Substitutions in a minibinder against a cupin domain-containing protein

A proline on one strand of the target, a cupin domain-containing protein, is the landmark of this site: side chains from the first helix of an 80-residue minibinder gather around its ring. All structures and outcomes described here are computed, and none is measured in an assay.

Target sequence: MIIRDLAECPVTDARDGTHLCELLHPSHFSGGVGVRFSLAHAYLEPGEVSYSHRLTGSHEVYYILSGTGVMHIGGETEPVCAGQAVYIPVGAVQYIENTGVERLIFLAIVDPMWVADGDERVG

Starting binder: SARLERRLRWLLAMLRNAKAARKYYRREVKAYARAGQSGTKAGRRAYRKFMTYKNVVKRLKRYVRRSKRMIREDRRRQNQ

Folding the sequences together gives this model.
């Protein structure tokens, strides 16, 4: 049985500037997770804005766990809140901002799994 | 459309909350300044929080203006 505990997951700065830890990744565990996607827990502090970037070979989904913010995908802009799933198509330029008064916390699911060479900062 | 109107209401609610936070931290900054404590860790934190929400308010005002334009454009298309 594989259980990943957020409390034991080291937080790092992602390429897009979010504070994240990787909970599941097929290439980053001994014992093997059989999925083809990766899962990370990410957050932004109030007022923070991620850098614009794109995933050249993967779809991405954000599921908002807590907080409120504004999502930007390919020039489209939408407010987001807890309980919402956001689909980000392959190659779409995107960024998210925390326009709220508490942490904006979300899961990032990347399918196929996140790889550094496929994550391009734009601008 | 009903979706665009809901979107505007959400942006306006975010703007109200950000304005309230900005007001709270502006008062904190002034209080630290009156006490001669602007340079302390707490005073600097208050200033950073004030600037954070000042900038959030500025961005949300821009999004609200764009949202209102989108509603006007949608109404014109529906009247053609």
């Amino acid at each position: 049985m594989i259980i990943r505990d957020l409390a034991e997951c080291p937080v790092t700065d992602a390429r897009d500037g979010t504070h994240l830890c990787e909970l599941l990744h097929p290439s980053h565990f001994s014992g093997g997770v059989g999925v083809r996607f990766s899962l990370a827990h990410a957050y932004l502090e109030p007022g923070e804005v991620s850098y614009s970037h794109r995933l050249t070979g993967s779809h991405e989904v954000y599921y908002i766990l807590s907080g409120t913010g504004v999502m930007h995908i390919g020039g489209e802009t939408e407010p987001v809140c807890a309980g919402q799933a956001v689909y980000i198509p392959v190659g779409a330029v995107q960024y998210i901002e925390n326009t709220g008064v508490e942490r904006l916390i979300f899961l990032a699911i990347v399918d196929p799994m996140w790889v550094a060479d496929g994550d391009e900062r734009v601008g | 459309s009903a979706r665009l109107e809901r979107r505007l209401r959400w942006l306006l609610a975010m703007l109200r909350n950000a304005k309230a936070a900005r007001k709270y931290y502006r008062r904190e900054v002034k209080a630290y300044a009156r006490a001669g404590q602007s340079g302390t860790k707490a005073g600097r934190r208050a200033y950073r929080k004030f600037m954070t929400y000042k900038n959030v308010v500025k961005r949300l005002k821009r999004y609200v203006r764009r949202s209102k334009r989108m509603i006007r454009e949608d109404r014109r298309r529906q009247n053609q």

The proline is target P79, next to the acidic E78. The binder's second helix lies across target V70, H72, E97 and the loop carrying T99 and V101.

1. The first substitution is L11D, at a helix 1 leucine that rests on target P79. Consider this variant, which is predicted to bind far worse than the starting design. The model cannot place it reliably, probably because a charged carboxylate is a poor partner for a nonpolar proline ring.

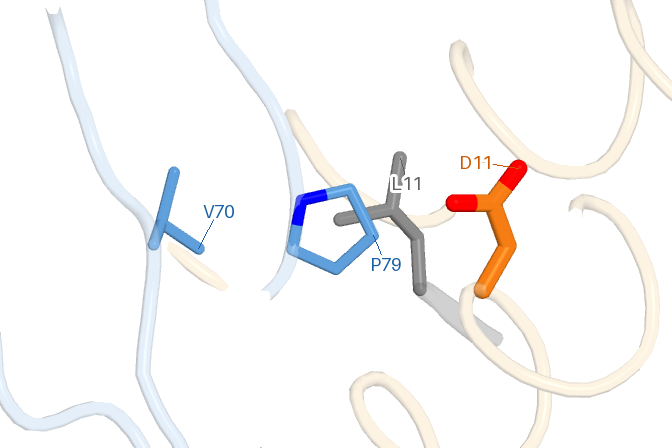
L11D beside target V70 and P79, with the old side chain gray, the new one orange and target residues blue. In every panel, a dashed line is a polar contact in that particular model; the description keeps to bonds found in a majority of the models.

2. R3A+R66G replaces a helix 1 arginine salt-bridged to target E78 and a helix 2 arginine that grazes target G75 and T77. Should the binder carry both, its predicted affinity falls sharply. No dependable pose emerges. The lost charge pair, a helix loosened by glycine, or both may be responsible.

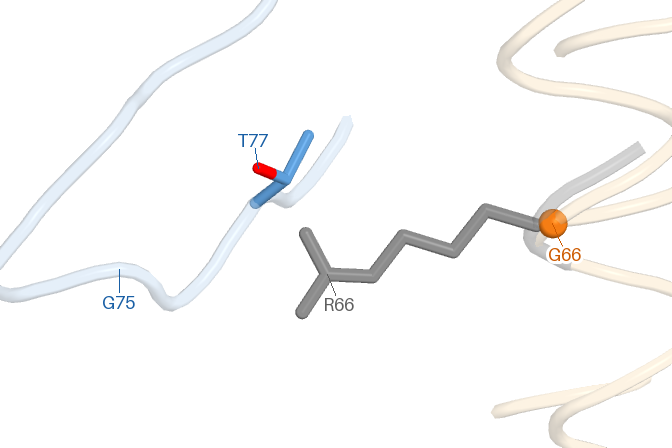
R66G, overlaid on the earlier pose, near target G75 and T77.

3. A21G+L60Y changes a helix 1 alanine that brushes target V101 and a helix 2 leucine lying against target T99. The modelled complex is much less tight than with the starting design. Its geometry is uncertain; tyrosine may crowd the target loop, or glycine may destabilize helix 1.

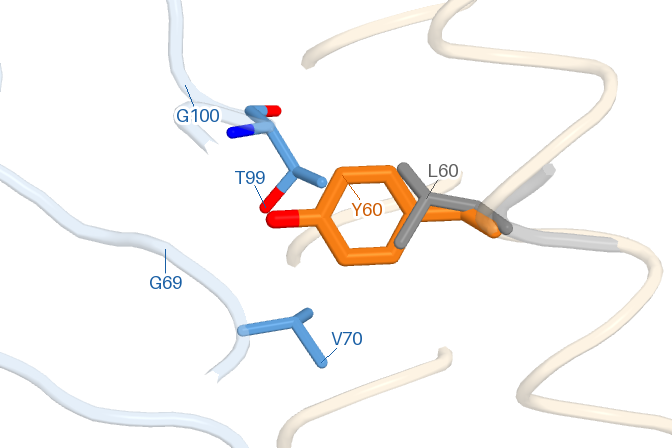
L60Y, overlaid on the earlier pose, near target V70, T99 and G100.

4. A21L+Y63L alters the same alanine and a helix 2 tyrosine that covers target V70, H72 and E97, hydrogen-bonding to the last. By the model's reckoning, this is a far weaker binder. No trustworthy contacts can be read. Losing the ring and hydroxyl is a plausible cause, though added bulk at binder position 21 could contribute.

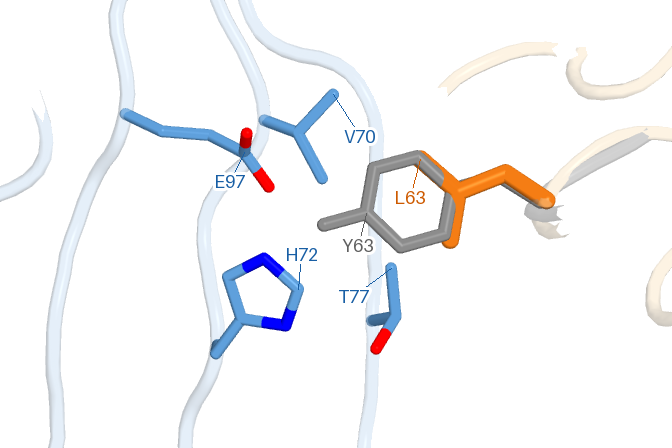
Y63L, overlaid on the earlier pose, near target V70, H72, T77 and E97.

5. M14Y+V56Q replaces a helix 1 methionine touching target P79 and a helix 2 valine touching target T99. Consider this pair, which is expected to weaken binding greatly. The variant has no well-defined placement. Both side chains grow, so either might fit poorly.

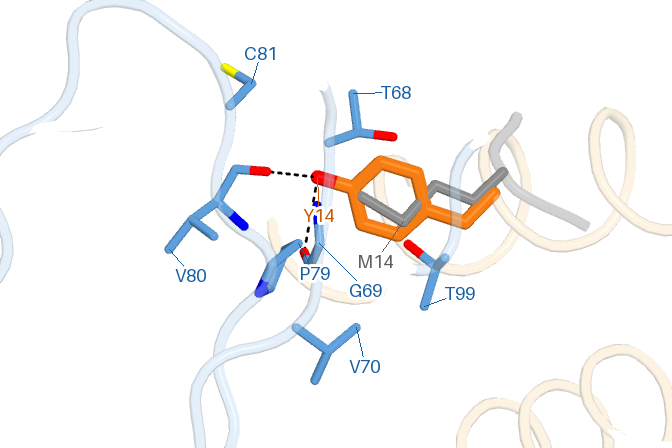
M14Y near target G69, P79 and C81.

6. L60R+R66H changes the leucine against target T99 and the arginine skimming target G75 and T77. Should the binder carry these, its computed affinity drops steeply. The pose is unresolved. Burying a charge at binder position 60 may be costly, but the histidine's effect cannot be separated out.

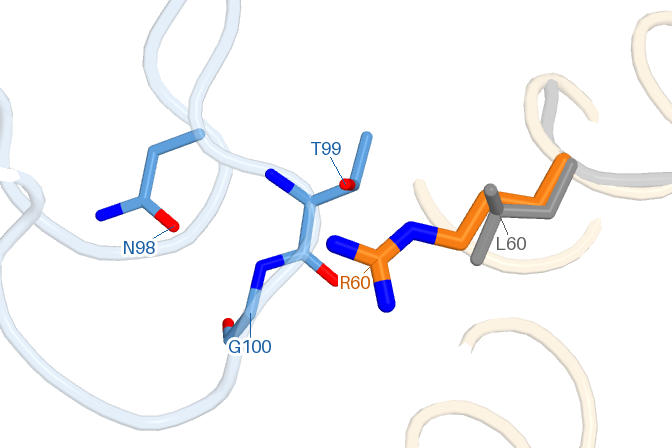
L60R, overlaid on the earlier pose, near target N98, T99 and G100.

7. Y53G removes a helix 2 ring that lies against target P46 and V101. The predicted complex binds far less tightly than that of the starting design. It lacks a reliable arrangement, likely because glycine offers these loops no side chain and also favors helix fraying.

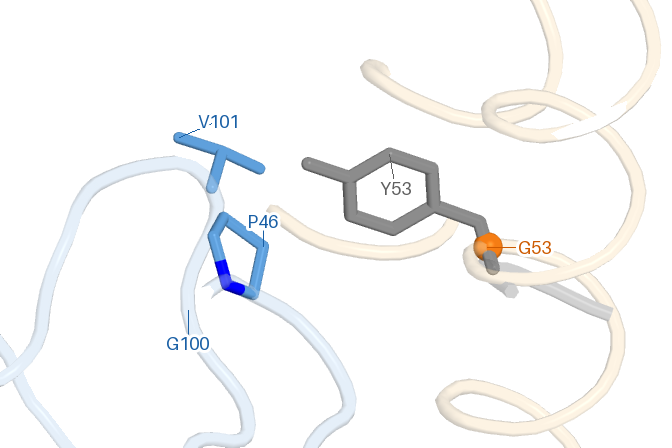
Y53G near target P46, G100 and V101.

8. R59E+Y63V alters two helix 2 partners of target E97: a salt-bridging arginine and the tyrosine that also covers target V70 and H72. By the model's reckoning, the variant binds much more weakly. It finds no convincing position. Repulsion between glutamates and lost aromatic packing are both reasonable explanations. The starting design remains the best design so far.

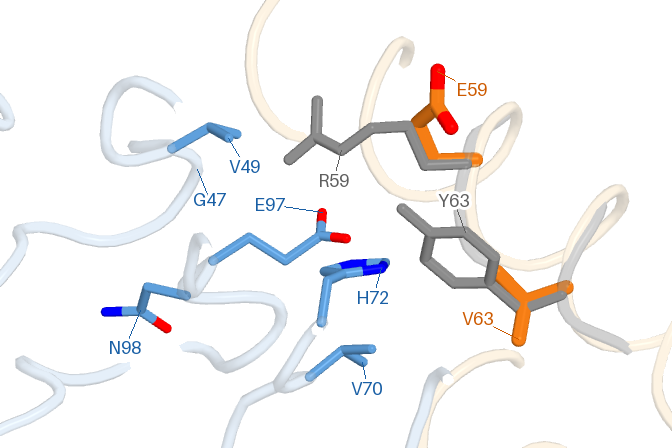
R59E+Y63V, overlaid on the earlier pose, near target V70, H72 and E97.

9. R7K+L12K changes helix 1, where R7 packs against target E78 and P79, salt-bridges to E78 and hydrogen-bonds to the T77 backbone. Binder L12 makes no lasting contact. Consider this pair, which is predicted to improve binding and is carried forward. Binder K7 keeps the arginine's interactions, K12 stays off the target, and Y53 loses touch with target P46. These contacts do not explain the gain.

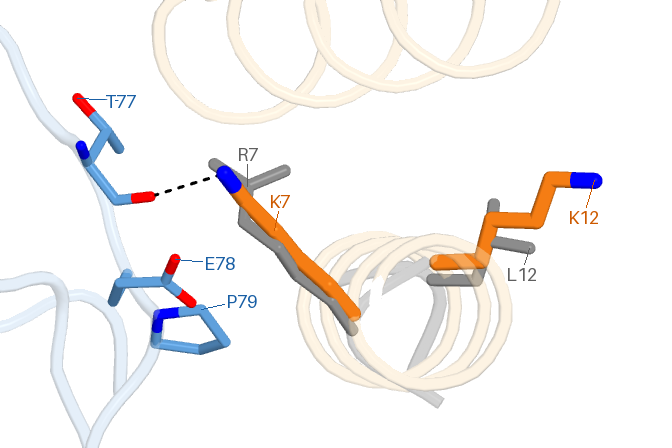
R7K+L12K with target T77, E78 and P79.

10. K7R+L60Y restores arginine beside target T77, E78 and P79 and again replaces the leucine on target T99. Should the binder carry both, its expected affinity falls far below that of the best design so far. No secure pose results. Suspicion rests on L60Y, since the starting design accommodates R7 and round 3 shares the tyrosine, but it is not tested alone.

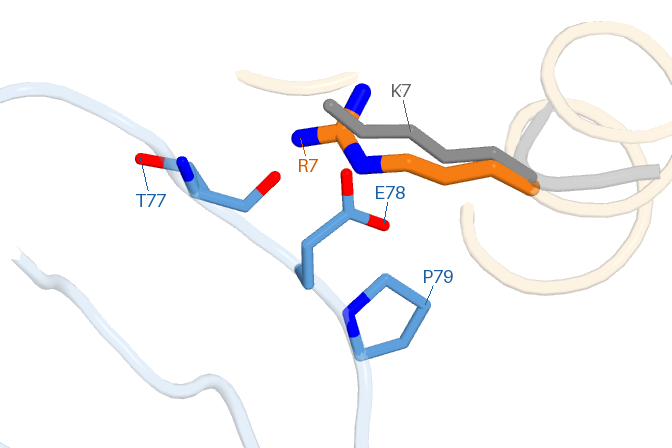
K7R, overlaid on the earlier pose, near target T77, E78 and P79.

11. Y63W replaces the tyrosine, which now contacts target V70, H72, T77 and E97 and hydrogen-bonds to E97. The modelled complex is far weaker than with the best design so far. Its contacts are uncertain, but the larger indole probably cannot reproduce tyrosine's fit and hydrogen-bond geometry.

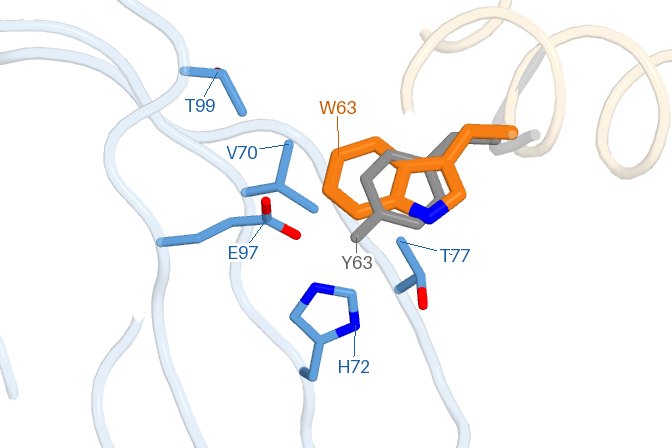
Y63W, overlaid on the earlier pose, near target V70, H72, E97 and T99.

12. Y63D puts aspartate in place of the same ring, facing the same target patch. By the model's reckoning, this is a far weaker binder than the best design so far. It too cannot be placed with confidence. Aspartate likely leaves target V70 uncovered while bringing negative charge near target E97.

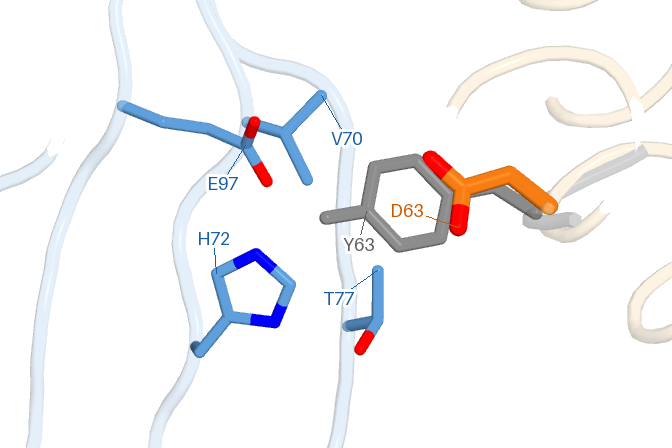
Y63D, overlaid on the earlier pose, near target V70, H72, T77 and E97.

13. L11F+M70D replaces the leucine on target P79 and a helix 2 methionine with no persistent target contact. Consider this combination, which is computed to improve binding and becomes the best design so far. Binder F11 reaches target V70 and E78 as well as P79, and binder W10 regains a contact with target Q84. Broader nonpolar packing would fit both this result and round 1, although M70D may share the credit.

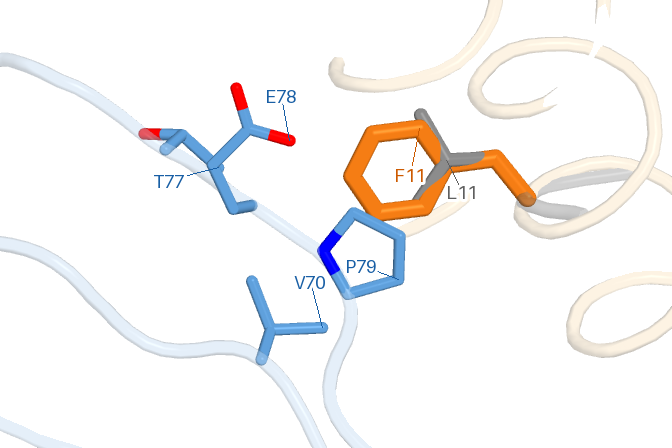
L11F near target V70, T77, E78 and P79.

14. Y53F removes the hydroxyl from a tyrosine that now rests on target V101 and hydrogen-bonds to the target G100 backbone. The predicted complex is tighter than with the best design so far, and the substitution is kept. Binder F53 packs against target G100 and V101, while binder W10 loses target Q84. The ring seems to be what suits this loop; the hydrogen bond may not repay the cost of stripping water from the hydroxyl.

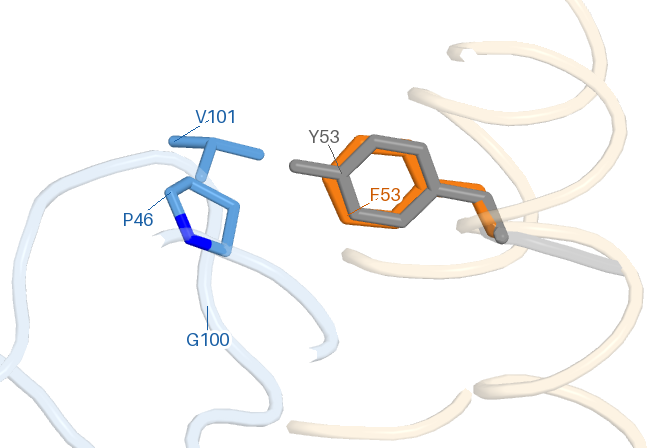
Y53F near target P46, G100 and V101.

15. W10F+V56Q changes a helix 1 tryptophan spanning target P79, V80 and C81, and the valine on target T99. Should the binder carry both, its predicted affinity falls, so neither is kept. Binder F10 misses target V80, while binder Q56 retains target T99, adds G47 and hydrogen-bonds to the G100 backbone. Binder T52 and F53 gain target P46, but F11 loses target V70 and E78, and F53 loses target G100. The new loop contacts apparently fail to offset the lost aromatic packing, though neither substitution can be blamed alone.

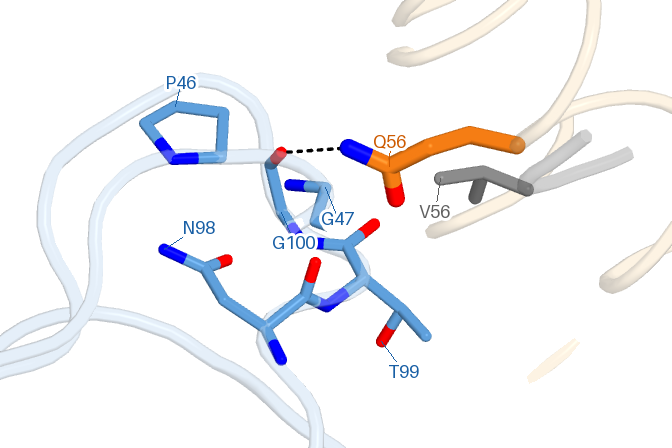
V56Q near target G47, T99 and G100.

16. F53A trims the ring on target G100 and V101 to a methyl group. By the model's reckoning, the variant is weaker than the best design so far. Binder A53 has no stable contact, Y63 loses a hydrogen bond to target H72, and W10 regains target Q84. Together with rounds 7 and 14, this suggests that small side chains cannot reach the loop.

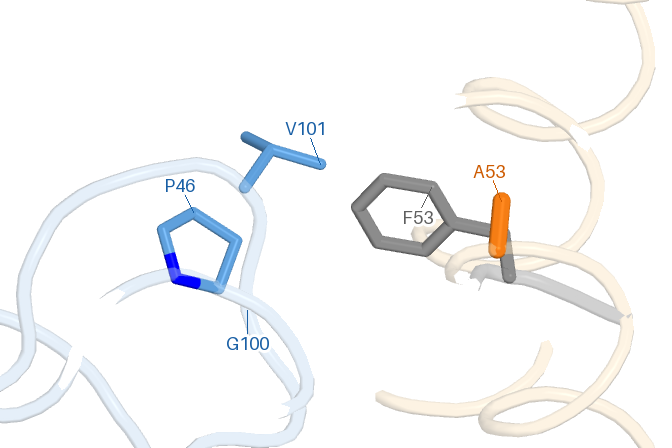
F53A near target P46, G100 and V101.

The best design overall comes from round 14 and carries R7K+L11F+L12K+Y53F+M70D. It has a confidently modelled interface and is predicted to bind far better than the starting design.

Its sequence: SARLERKLRWFKAMLRNAKAARKYYRREVKAYARAGQSGTKAGRRAYRKFMTFKNVVKRLKRYVRRSKRDIREDRRRQNQ

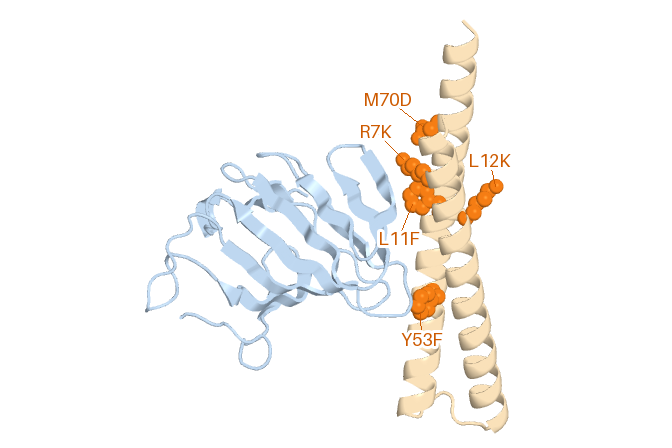
The whole final complex, with the target pale blue, the binder pale orange and side chains that differ from the start as orange spheres.

On binder helix 1, the predictions favor a nonpolar cluster of W10, F11 and M14 around target P79, with the positive R3 and K7 pairing with target E78. On helix 2, they favor phenylalanine at 53 against target G100 and V101, aliphatic V56 and L60 on target T99, and R59 opposite target E97. Binder position 63 appears to need tyrosine, which covers target V70 and T77 while hydrogen-bonding to target H72 and E97. The evidence is most direct at binder positions 11, 53 and 63, where single substitutions argue against aspartate at 11 or 63, tryptophan at 63 and very small residues at 53. Paired substitutions suggest, less firmly, avoiding tyrosine or arginine at 60, glutamine at 56, and the loss of positive charges facing the target's glutamates.